Scientist: The target is an EthD domain-containing protein from a Rhodospirillaceae bacterium.

Target sequence: MLTLVFCLRRRPELSREEFQRYWRENHGPLMKSNMQAFDARKYQQWHTMGGPDADRIMYSRGGSDDYDGVAVVWWDDLAHFVAATGTDDGRVAGREMYKDELNFIDLENSPIFMTEVGYEATGVGGTDGADGAASL

Starting minibinder: SKKENLKKLKKAMKIMKKLRKGSSDGSLTKEELLEKYDEAMDILFEVLKDIENNPSSGGSAEITALIIALNANIVI

In silico complex, binder last:
């Protein structure tokens, strides 16, 4: 599985709450409606938490400005991604997504990169550890 | 040709960089941004069509990398 990761910063005129509300309520449904055109397998929005506990964690490692959230989109592999997004339907969907991004994302300061799973483990109560850990 | 497609893709990438800056600093209007976005996508899809019809005009590592980068700018 290939993942595309978009680390988002909000436009300066928005609060984090305003950014995250727009993202959840407007952009998320728009992406869902366009997932078939992109042939995307999965989409997730990870919203940066606020409040004193979250702030304590954020600054615990010599923190600086954080992102307001992270978008993650899945395809089967790089070839699948290029083929699906390079279609006429993909172009129409892409323009719609770009137009909506202009409303809330600071595009110059919101980096994007590709990732793949490098290692995975599941803790107690997950699927990976069920047989071994419970019997000890 | 590979050389022409590479030049076109580099132009499209320059447009996309200007779009991100112009959006973030407010120097371009939404209409100007969409117009320039469409210009960049016209170039990308012209190259994709040329490669589909003439595969020898694609396939270099640099052309492939620029197509991937431009396609990533479609899907967010």

Colleague: The structures and binding effects here may be plausible, but all are computed rather than measured.

Scientist: The first mutant carries Ser24Glu, Asp38Asn and Asp42Ser. The binder's Ser24 hydrogen-bonds to target Asp106 and the backbone of Leu107 and Glu108, while its aspartates form salt bridges with target Arg95 and Arg91, respectively. What happens?

Colleague: It is predicted to bind far worse, with no reliable pose to read contacts from. Placing an acid beside an acidic loop while removing the arginines' charged partners could explain that.

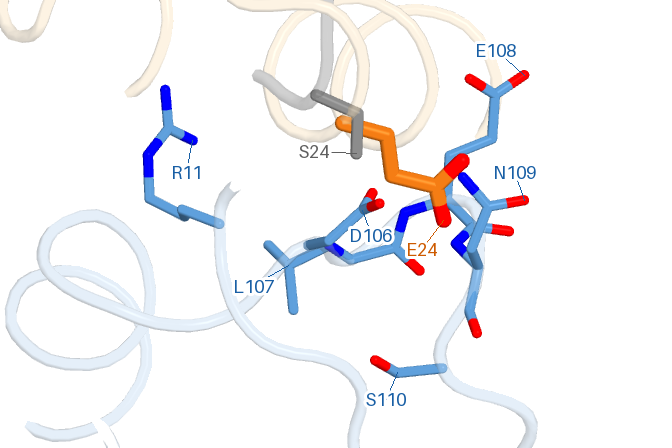
Ser24Glu overlaid on the parent's pose near target Asp106, Leu107 and Glu108, with the old side chain gray, the new one orange and target residues blue. Dashes in these pictures mark polar contacts in a single prediction; a bond that most other predictions lack is treated as absent in the text.

Scientist: What about Tyr37Leu, Met41Trp and Ile76Val? Tyr37 lies against target Arg95 and Tyr98 and hydrogen-bonds to the Gly94 and Arg95 backbone. Met41 grazes target Arg91, and the terminal Ile76 touches target Phe6, Glu101 and Ile112.

Colleague: That is computed to be unfavorable. Trp41 adds packing and Val76 keeps target Phe6, but Leu37 has no hydroxyl for hydrogen bonding, which may outweigh the gain.

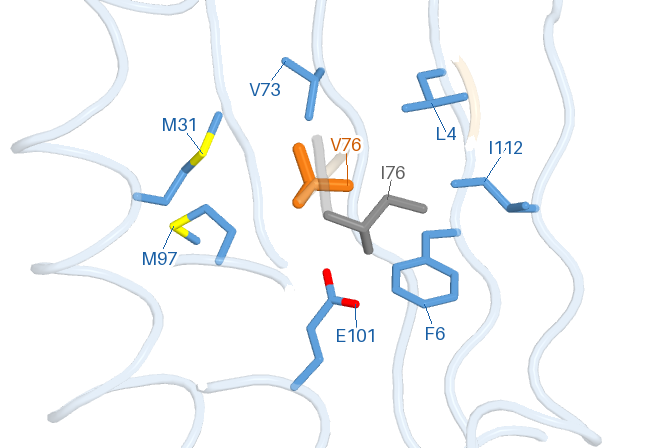
Ile76Val among target Phe6, Glu101 and Ile112.

Scientist: And Ile76Val with Asp38Lys and Phe45Gln? In helix 2, Asp38 pairs with target Arg95, and Phe45 covers target Gly86, Thr87 and Arg91.

Colleague: Predicted binding is much worse. Lys38 finds no stable partner, Gln45 keeps only target Arg91, and Asp42's salt bridge disappears. A positive charge probably suits this arginine-rich surface poorly.

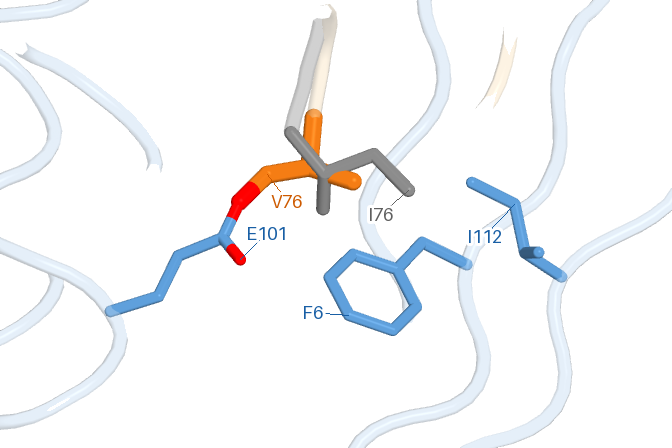
Ile76Val beside target Phe6, Glu101 and Ile112.

Scientist: Suppose we take Asp38Glu, Met41Arg and Ala72Leu. Asp38 and Met41 face target Arg95 and Arg91, and Ala72, in helix 3, touches target Leu4.

Colleague: The combination is computed to be strongly unfavorable, although Glu38 keeps the salt bridge and Leu72 adds target Phe81 and Met114. Arg41 now meets a like charge in target Arg91, and the leucine may crowd helix 3, where Asn71 loses a hydrogen bond.

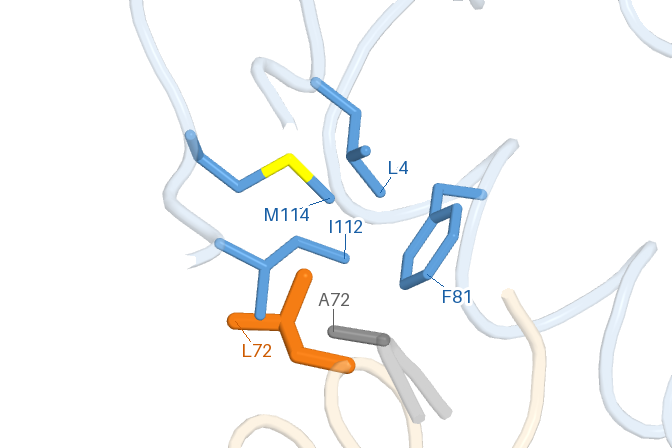
Ala72Leu near target Leu4, Phe81 and Met114.

Scientist: How do Ser23Val, Ile68Tyr and Ala72Gly fare? Ser23 hydrogen-bonds to target Arg11, Ile68 rests on target Leu78 and Met114, and Ala72 on target Leu4.

Colleague: They are predicted to bind far worse. Val23 trades those hydrogen bonds for contact with target Leu107, Tyr68 exchanges target Met114 for Val82, and Gly72 loses touch. Two separate patches seem to loosen together.

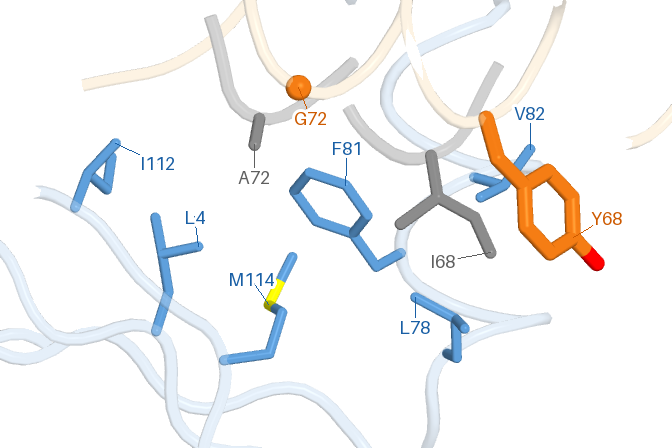
Ile68Tyr and Ala72Gly near target Leu4, Leu78, Val82 and Met114.

Scientist: Next come Arg20Met, Phe45Tyr and Leu48Ala. Arg20, in helix 1, leans on target Leu107 and Glu108, while Phe45 and Leu48 share target Gly86.

Colleague: This mutant is computed to be very unfavorable. Met20 keeps only target Glu108 and Tyr45 only Arg91, and Ala48 leaves Gly86. Uncovering that stretch of the target may matter, though no swap is isolated.

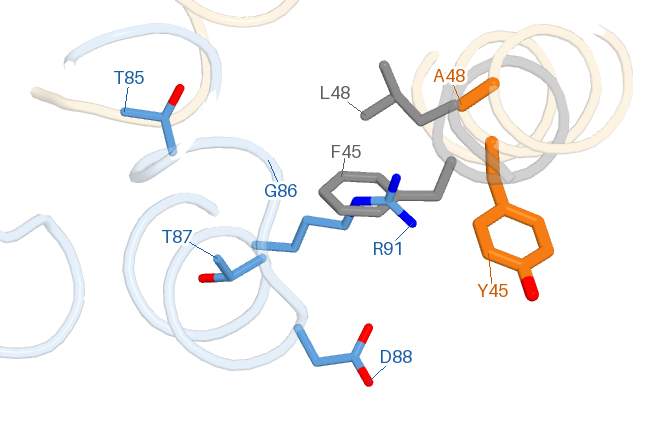
Phe45Tyr and Leu48Ala by target Gly86, Thr87 and Arg91.

Scientist: What of Leu34Phe, Asp38Leu and Asn71Gly? Leu34 touches target Tyr98 and Lys99, Asp38 pairs with target Arg95, and Asn71 hydrogen-bonds to target Thr85 and the Val82 backbone.

Colleague: A large drop in binding is predicted. Phe34 moves from target Tyr98 toward Leu102, Leu38 touches Arg95 without a salt bridge, and Gly71 only brushes Phe81. Lost charge pairing and a helix-weakening glycine are plausible causes.

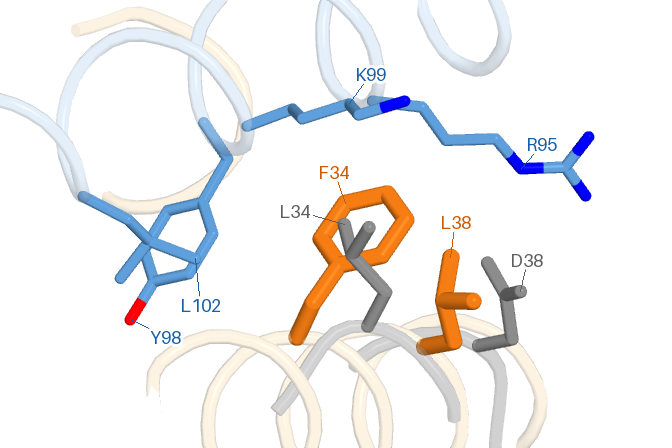
Leu34Phe and Asp38Leu facing target Arg95, Tyr98, Lys99 and Leu102.

Scientist: Consider Leu34Arg, Ile68Met and Val75Leu. Leu34 sits on target Tyr98 and Lys99, Ile68 on target Leu78 and Met114, and Val75 on target Phe38, Trp75 and Thr85.

Colleague: It is predicted to bind much worse, and the pose shifts. Arg34 makes hydrogen bonds but brings its charge close to target Lys99. Met68 loses steady contact, and Leu75 touches only target Phe81, suggesting that shape matters alongside hydrophobicity.

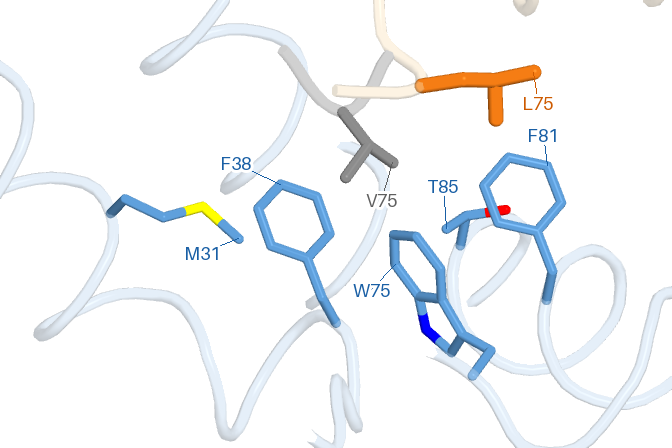
Val75Leu near target Phe38, Trp75, Phe81 and Thr85.

Scientist: And Phe45His, Ala72Pro and Ile76Tyr? Phe45 spans target Gly86, Thr87 and Arg91, Ala72 meets target Leu4, and Ile76 lies by target Phe6, Glu101 and Ile112.

Colleague: Together they are computed to be highly unfavorable. His45 hydrogen-bonds to target Asp88, and Tyr76 packs widely, reaching target Met31, Phe38 and Trp75. However, helix 1 loses contacts and Pro72 may distort helix 3, so filling the pocket is apparently not enough.

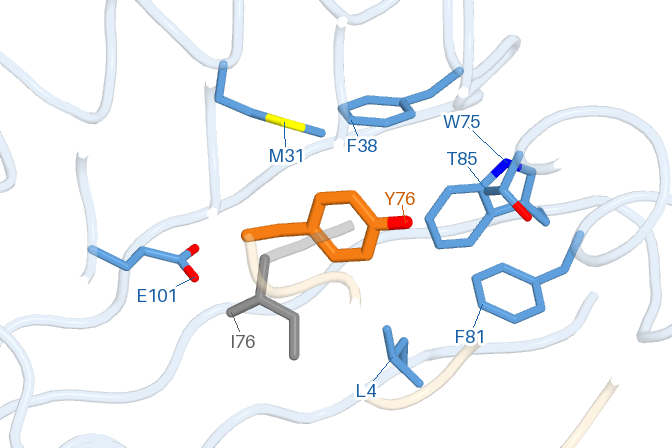
Ile76Tyr among target Leu4, Met31, Phe38, Trp75 and Phe81.

Scientist: How about Lys36Arg, Asn73Gln and Ile74Met? The first two positions have no stable target contact, and Ile74 skims target Phe38, Thr85, Gly90 and Gly94.

Colleague: This one is predicted to bind better and becomes the parent. Arg36 still makes no steady contact, Gln73 grazes target Ile112, and Met74 settles against target Thr85 and Gly94. Flexible methionine may fit there more closely than branched isoleucine, but the three swaps share the credit.

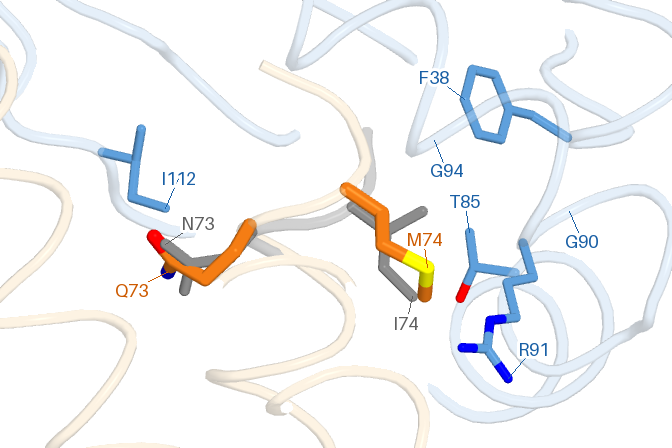
Ile74Met and Asn73Gln near target Thr85, Gly94 and Ile112.

Scientist: On that parent, what do Arg20His, Lys21Arg and Tyr37Ile do? Arg20 and Lys21 touch target Glu108, and Tyr37 contacts target Gly94, Arg95 and Tyr98.

Colleague: They are computed to be strongly unfavorable. His20 gains a hydrogen bond to target Tyr98 and Arg21 keeps Glu108, but Ile37 retains only Tyr98. Losing the tyrosine's reach is a likely cost, and the binder's Leu34 also sheds contacts.

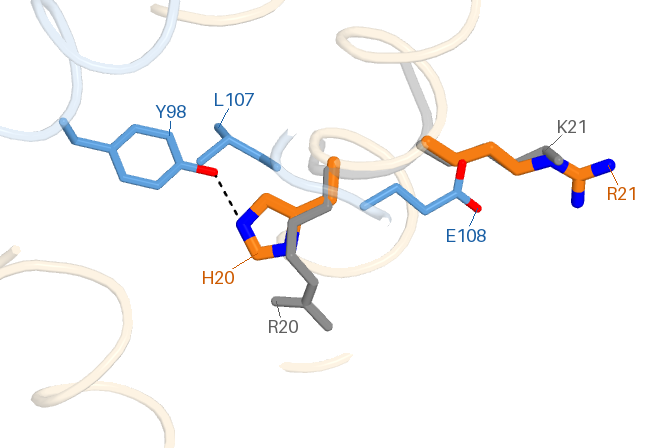
Arg20His and Lys21Arg beside target Tyr98, Leu107 and Glu108.

Scientist: Now Asn71Leu, with the reversions Gln73Asn and Met74Ile? Asn71 hydrogen-bonds to target Val82 and Thr85, Gln73 brushes target Ile112, and Met74 touches target Thr85 and Gly94.

Colleague: Predicted binding is about level, so the parent stays. Asn73 loses contact and Ile74 keeps only target Gly94, while Leu71 spreads over target Phe81, Val82, Thr85 and Gly86. That packing may replace the lost hydrogen bonds.

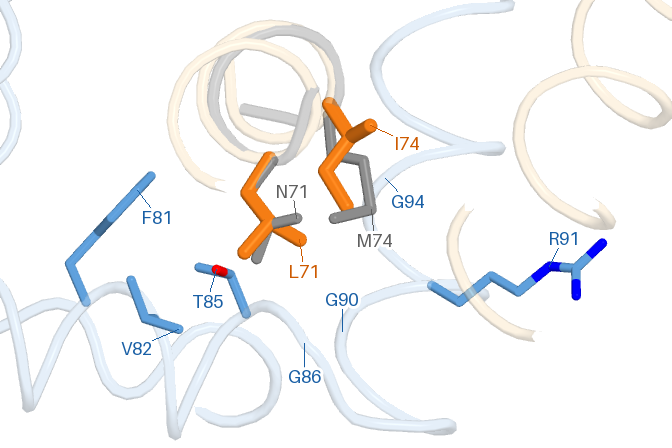
Asn71Leu and Met74Ile along target Phe81, Val82, Thr85 and Gly94.

Scientist: What follows from Arg20Tyr, Lys30Asp and Tyr37Ser? Arg20 meets target Leu107 and Glu108, Lys30 touches target Lys99 and Leu102 and hydrogen-bonds to Asn103, and Tyr37 reaches the target's Gly94 backbone.

Colleague: The mutant is predicted to bind far worse. Tyr20 preserves its contacts, but Asp30 hardly reaches target Leu102 and Ser37 keeps only Tyr98. Serine has a hydroxyl, yet is presumably too short to stand in for tyrosine.

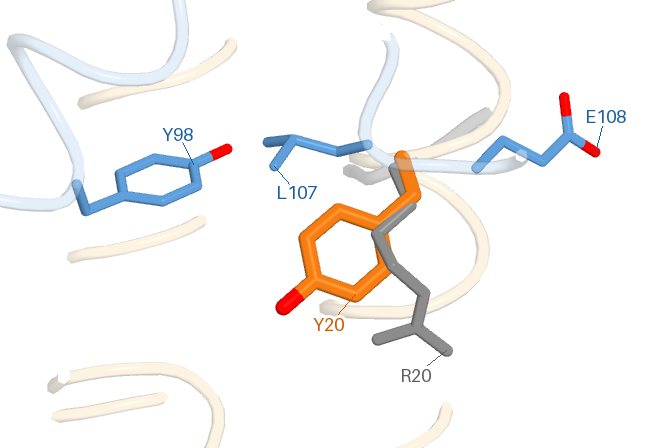
Arg20Tyr near target Tyr98, Leu107 and Glu108.

Scientist: And Lys30Leu, Leu33Val and Leu48Ala? Lys30 bonds to target Asn103 and shares target Leu102 with Leu33, while Leu48 touches target Gly86.

Colleague: These are computed to be roughly neutral, and are not kept. Leu30 and Val33 both hold target Leu102, while Ala48 makes no steady contact. The Asn103 bond and Leu48 appear dispensable here, perhaps helped by new helix 1 packing on target Tyr98.

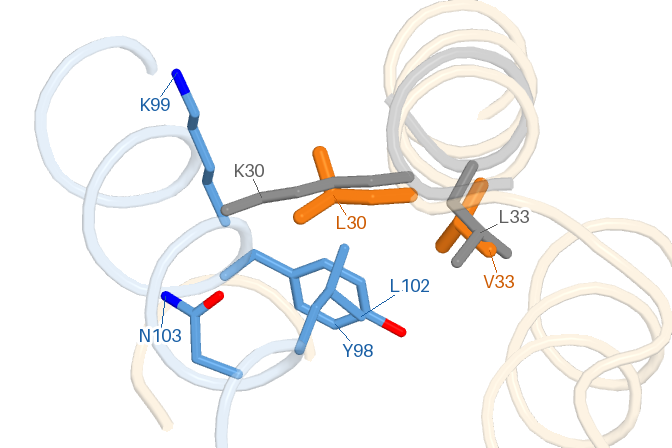
Lys30Leu and Leu33Val by target Lys99, Leu102 and Asn103.

Scientist: Take Ser23Asn, Met74Asn and Ile76Val. Ser23 bonds to target Arg11, and Met74 touches target Thr85 and Gly94. Ile76 now rests on target Phe6 and Glu101, with backbone hydrogen bonds to His27 and Glu101.

Colleague: They are predicted to bind worse. Asn23 keeps only its backbone bond to target Arg11 but gains Leu107, Asn74 loses target Thr85, and Val76 loses target Glu101 while gaining Leu4 and Ile112. These mixed changes give no clear cause.

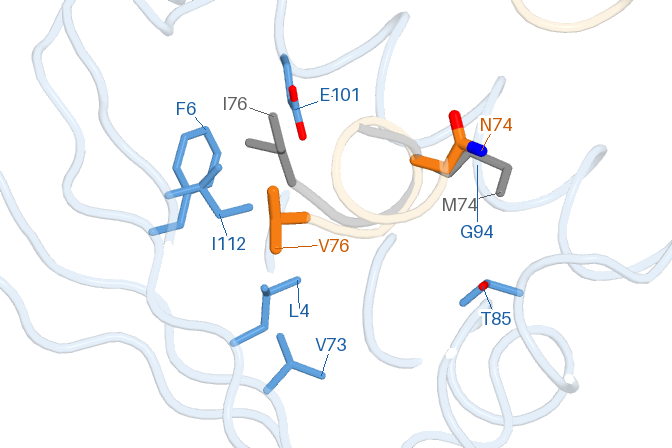
Ile76Val and Met74Asn near target Phe6, Thr85, Gly94 and Glu101.

Scientist: What about Arg20Lys, Ser24Asn and Phe45Ser? Arg20 and Ser24 both engage target Leu107 and Glu108, Ser24 also bonds to Asp106, and Phe45 covers target Gly86, Thr87 and Arg91.

Colleague: The result is computed to be very unfavorable. Lys20 keeps only target Glu108, Asn24 only Asp106, and Ser45 just hydrogen-bonds to Arg91. The lost loop backbone bonds and aromatic cover probably both count.

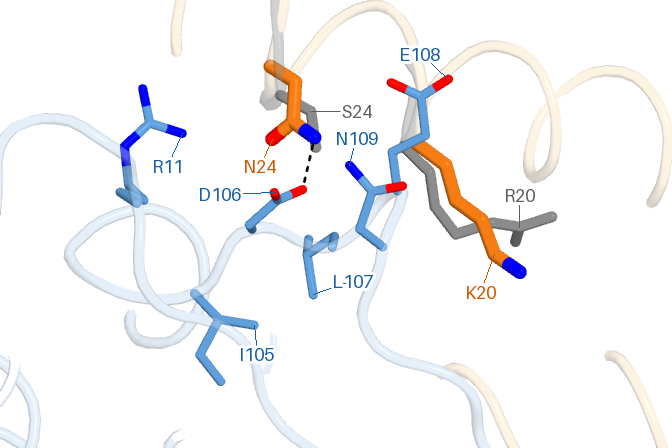
Ser24Asn and Arg20Lys against target Asp106, Leu107 and Glu108.

Scientist: How do Leu19Met, Arg20Ala and Ser24Lys compare? Leu19 grazes target Tyr98, while Arg20 and Ser24 sit against the target loop from Asp106 to Glu108.

Colleague: Binding is predicted to be worse. Met19 packs against target Tyr98, Ala20 keeps both of arginine's contacts, and Lys24 forms a salt bridge with target Asp106. That bridge may not repay the loss of serine's hydrogen bonds to the loop backbone.

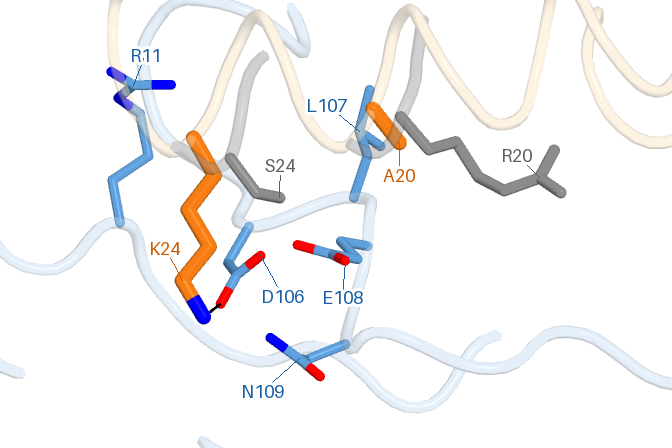
Ser24Lys and Arg20Ala near target Asp106, Leu107 and Glu108.

Scientist: And Arg20Ala with Thr29Ser and Ile76Gly? Arg20 touches target Leu107 and Glu108, Thr29 lacks a steady partner, and Ile76 contacts target Phe6, His27 and Glu101.

Colleague: This is computed to be favorable and becomes the parent. Ala20 holds the same contacts, Ser29 still has none, and Gly76 keeps only a backbone bond to target His27. The binder's Val75 now reaches target Phe6, so a smaller terminus may let it settle in, though no swap is tested alone.

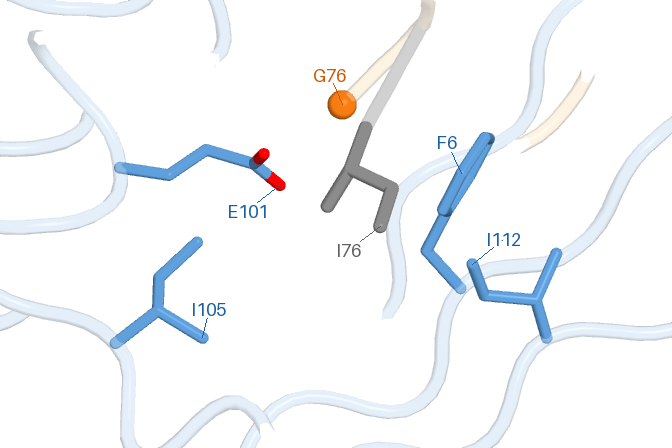
Ile76Gly beside target Phe6, Glu101 and Ile112.

Scientist: What do Lys21Glu, Ser23Leu and Leu34Ala do to it? Lys21 touches target Glu108, Ser23 bonds to target Arg11, and Leu34 lies on target Tyr98, Lys99 and Leu102.

Colleague: They are predicted to bind much worse, so the parent stands. Glu21 approaches the like-charged target Glu108, Leu23 replaces hydrogen bonds with packing, and Ala34 leaves its patch. Repulsion and lost anchoring probably add up.

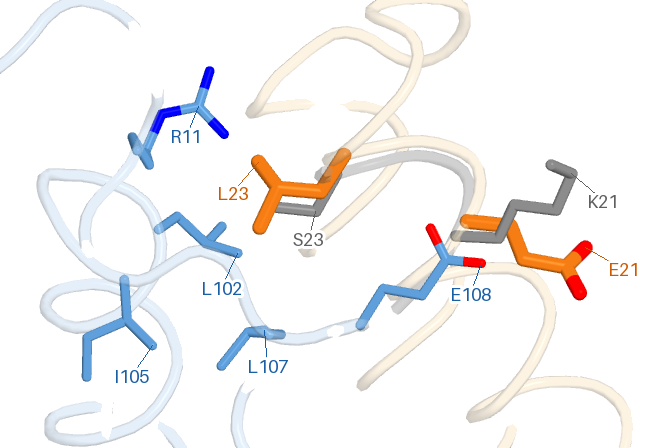
Ser23Leu and Lys21Glu near target Arg11, Leu107 and Glu108.

Scientist: Which design comes out best overall?

Colleague: The one carrying Arg20Ala, Thr29Ser, Lys36Arg, Asn73Gln, Ile74Met and Ile76Gly. It is predicted to bind better than the start, with a confidently modelled interface.

Final sequence: SKKENLKKLKKAMKIMKKLAKGSSDGSLSKEELLERYDEAMDILFEVLKDIENNPSSGGSAEITALIIALNAQMVG

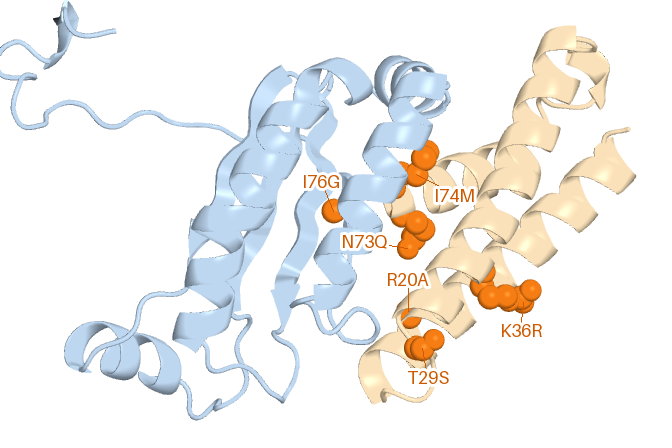
The final complex, with the target pale blue, the binder pale orange and side chains that differ from the start as orange spheres.

Scientist: So what does this target want from a binder?

Colleague: The swaps came in groups, so each preference is an inference. In helix 1, the predictions favor small hydrogen-bonding serines at 23 and 24, facing target Arg11 and the Asp106 to Glu108 loop, while alanine suffices at 20. In helix 2, they favor Leu34 and Tyr37 against target Tyr98, aspartates at 38 and 42 for target Arg95 and Arg91, and Phe45 over target Gly86 and Thr87.

Toward the binder's end, they favor Ile68, Ala72 and Val75 on the target's hydrophobic surface, alongside Met74 and a small Gly76. Positions 30, 33, 48 and 71 tolerate some nonpolar replacements. The predictions argue against acids near the target's acidic loop, positive charges facing its arginines or Lys99, glycine or proline within helix 3, and bulk added merely to make more contacts.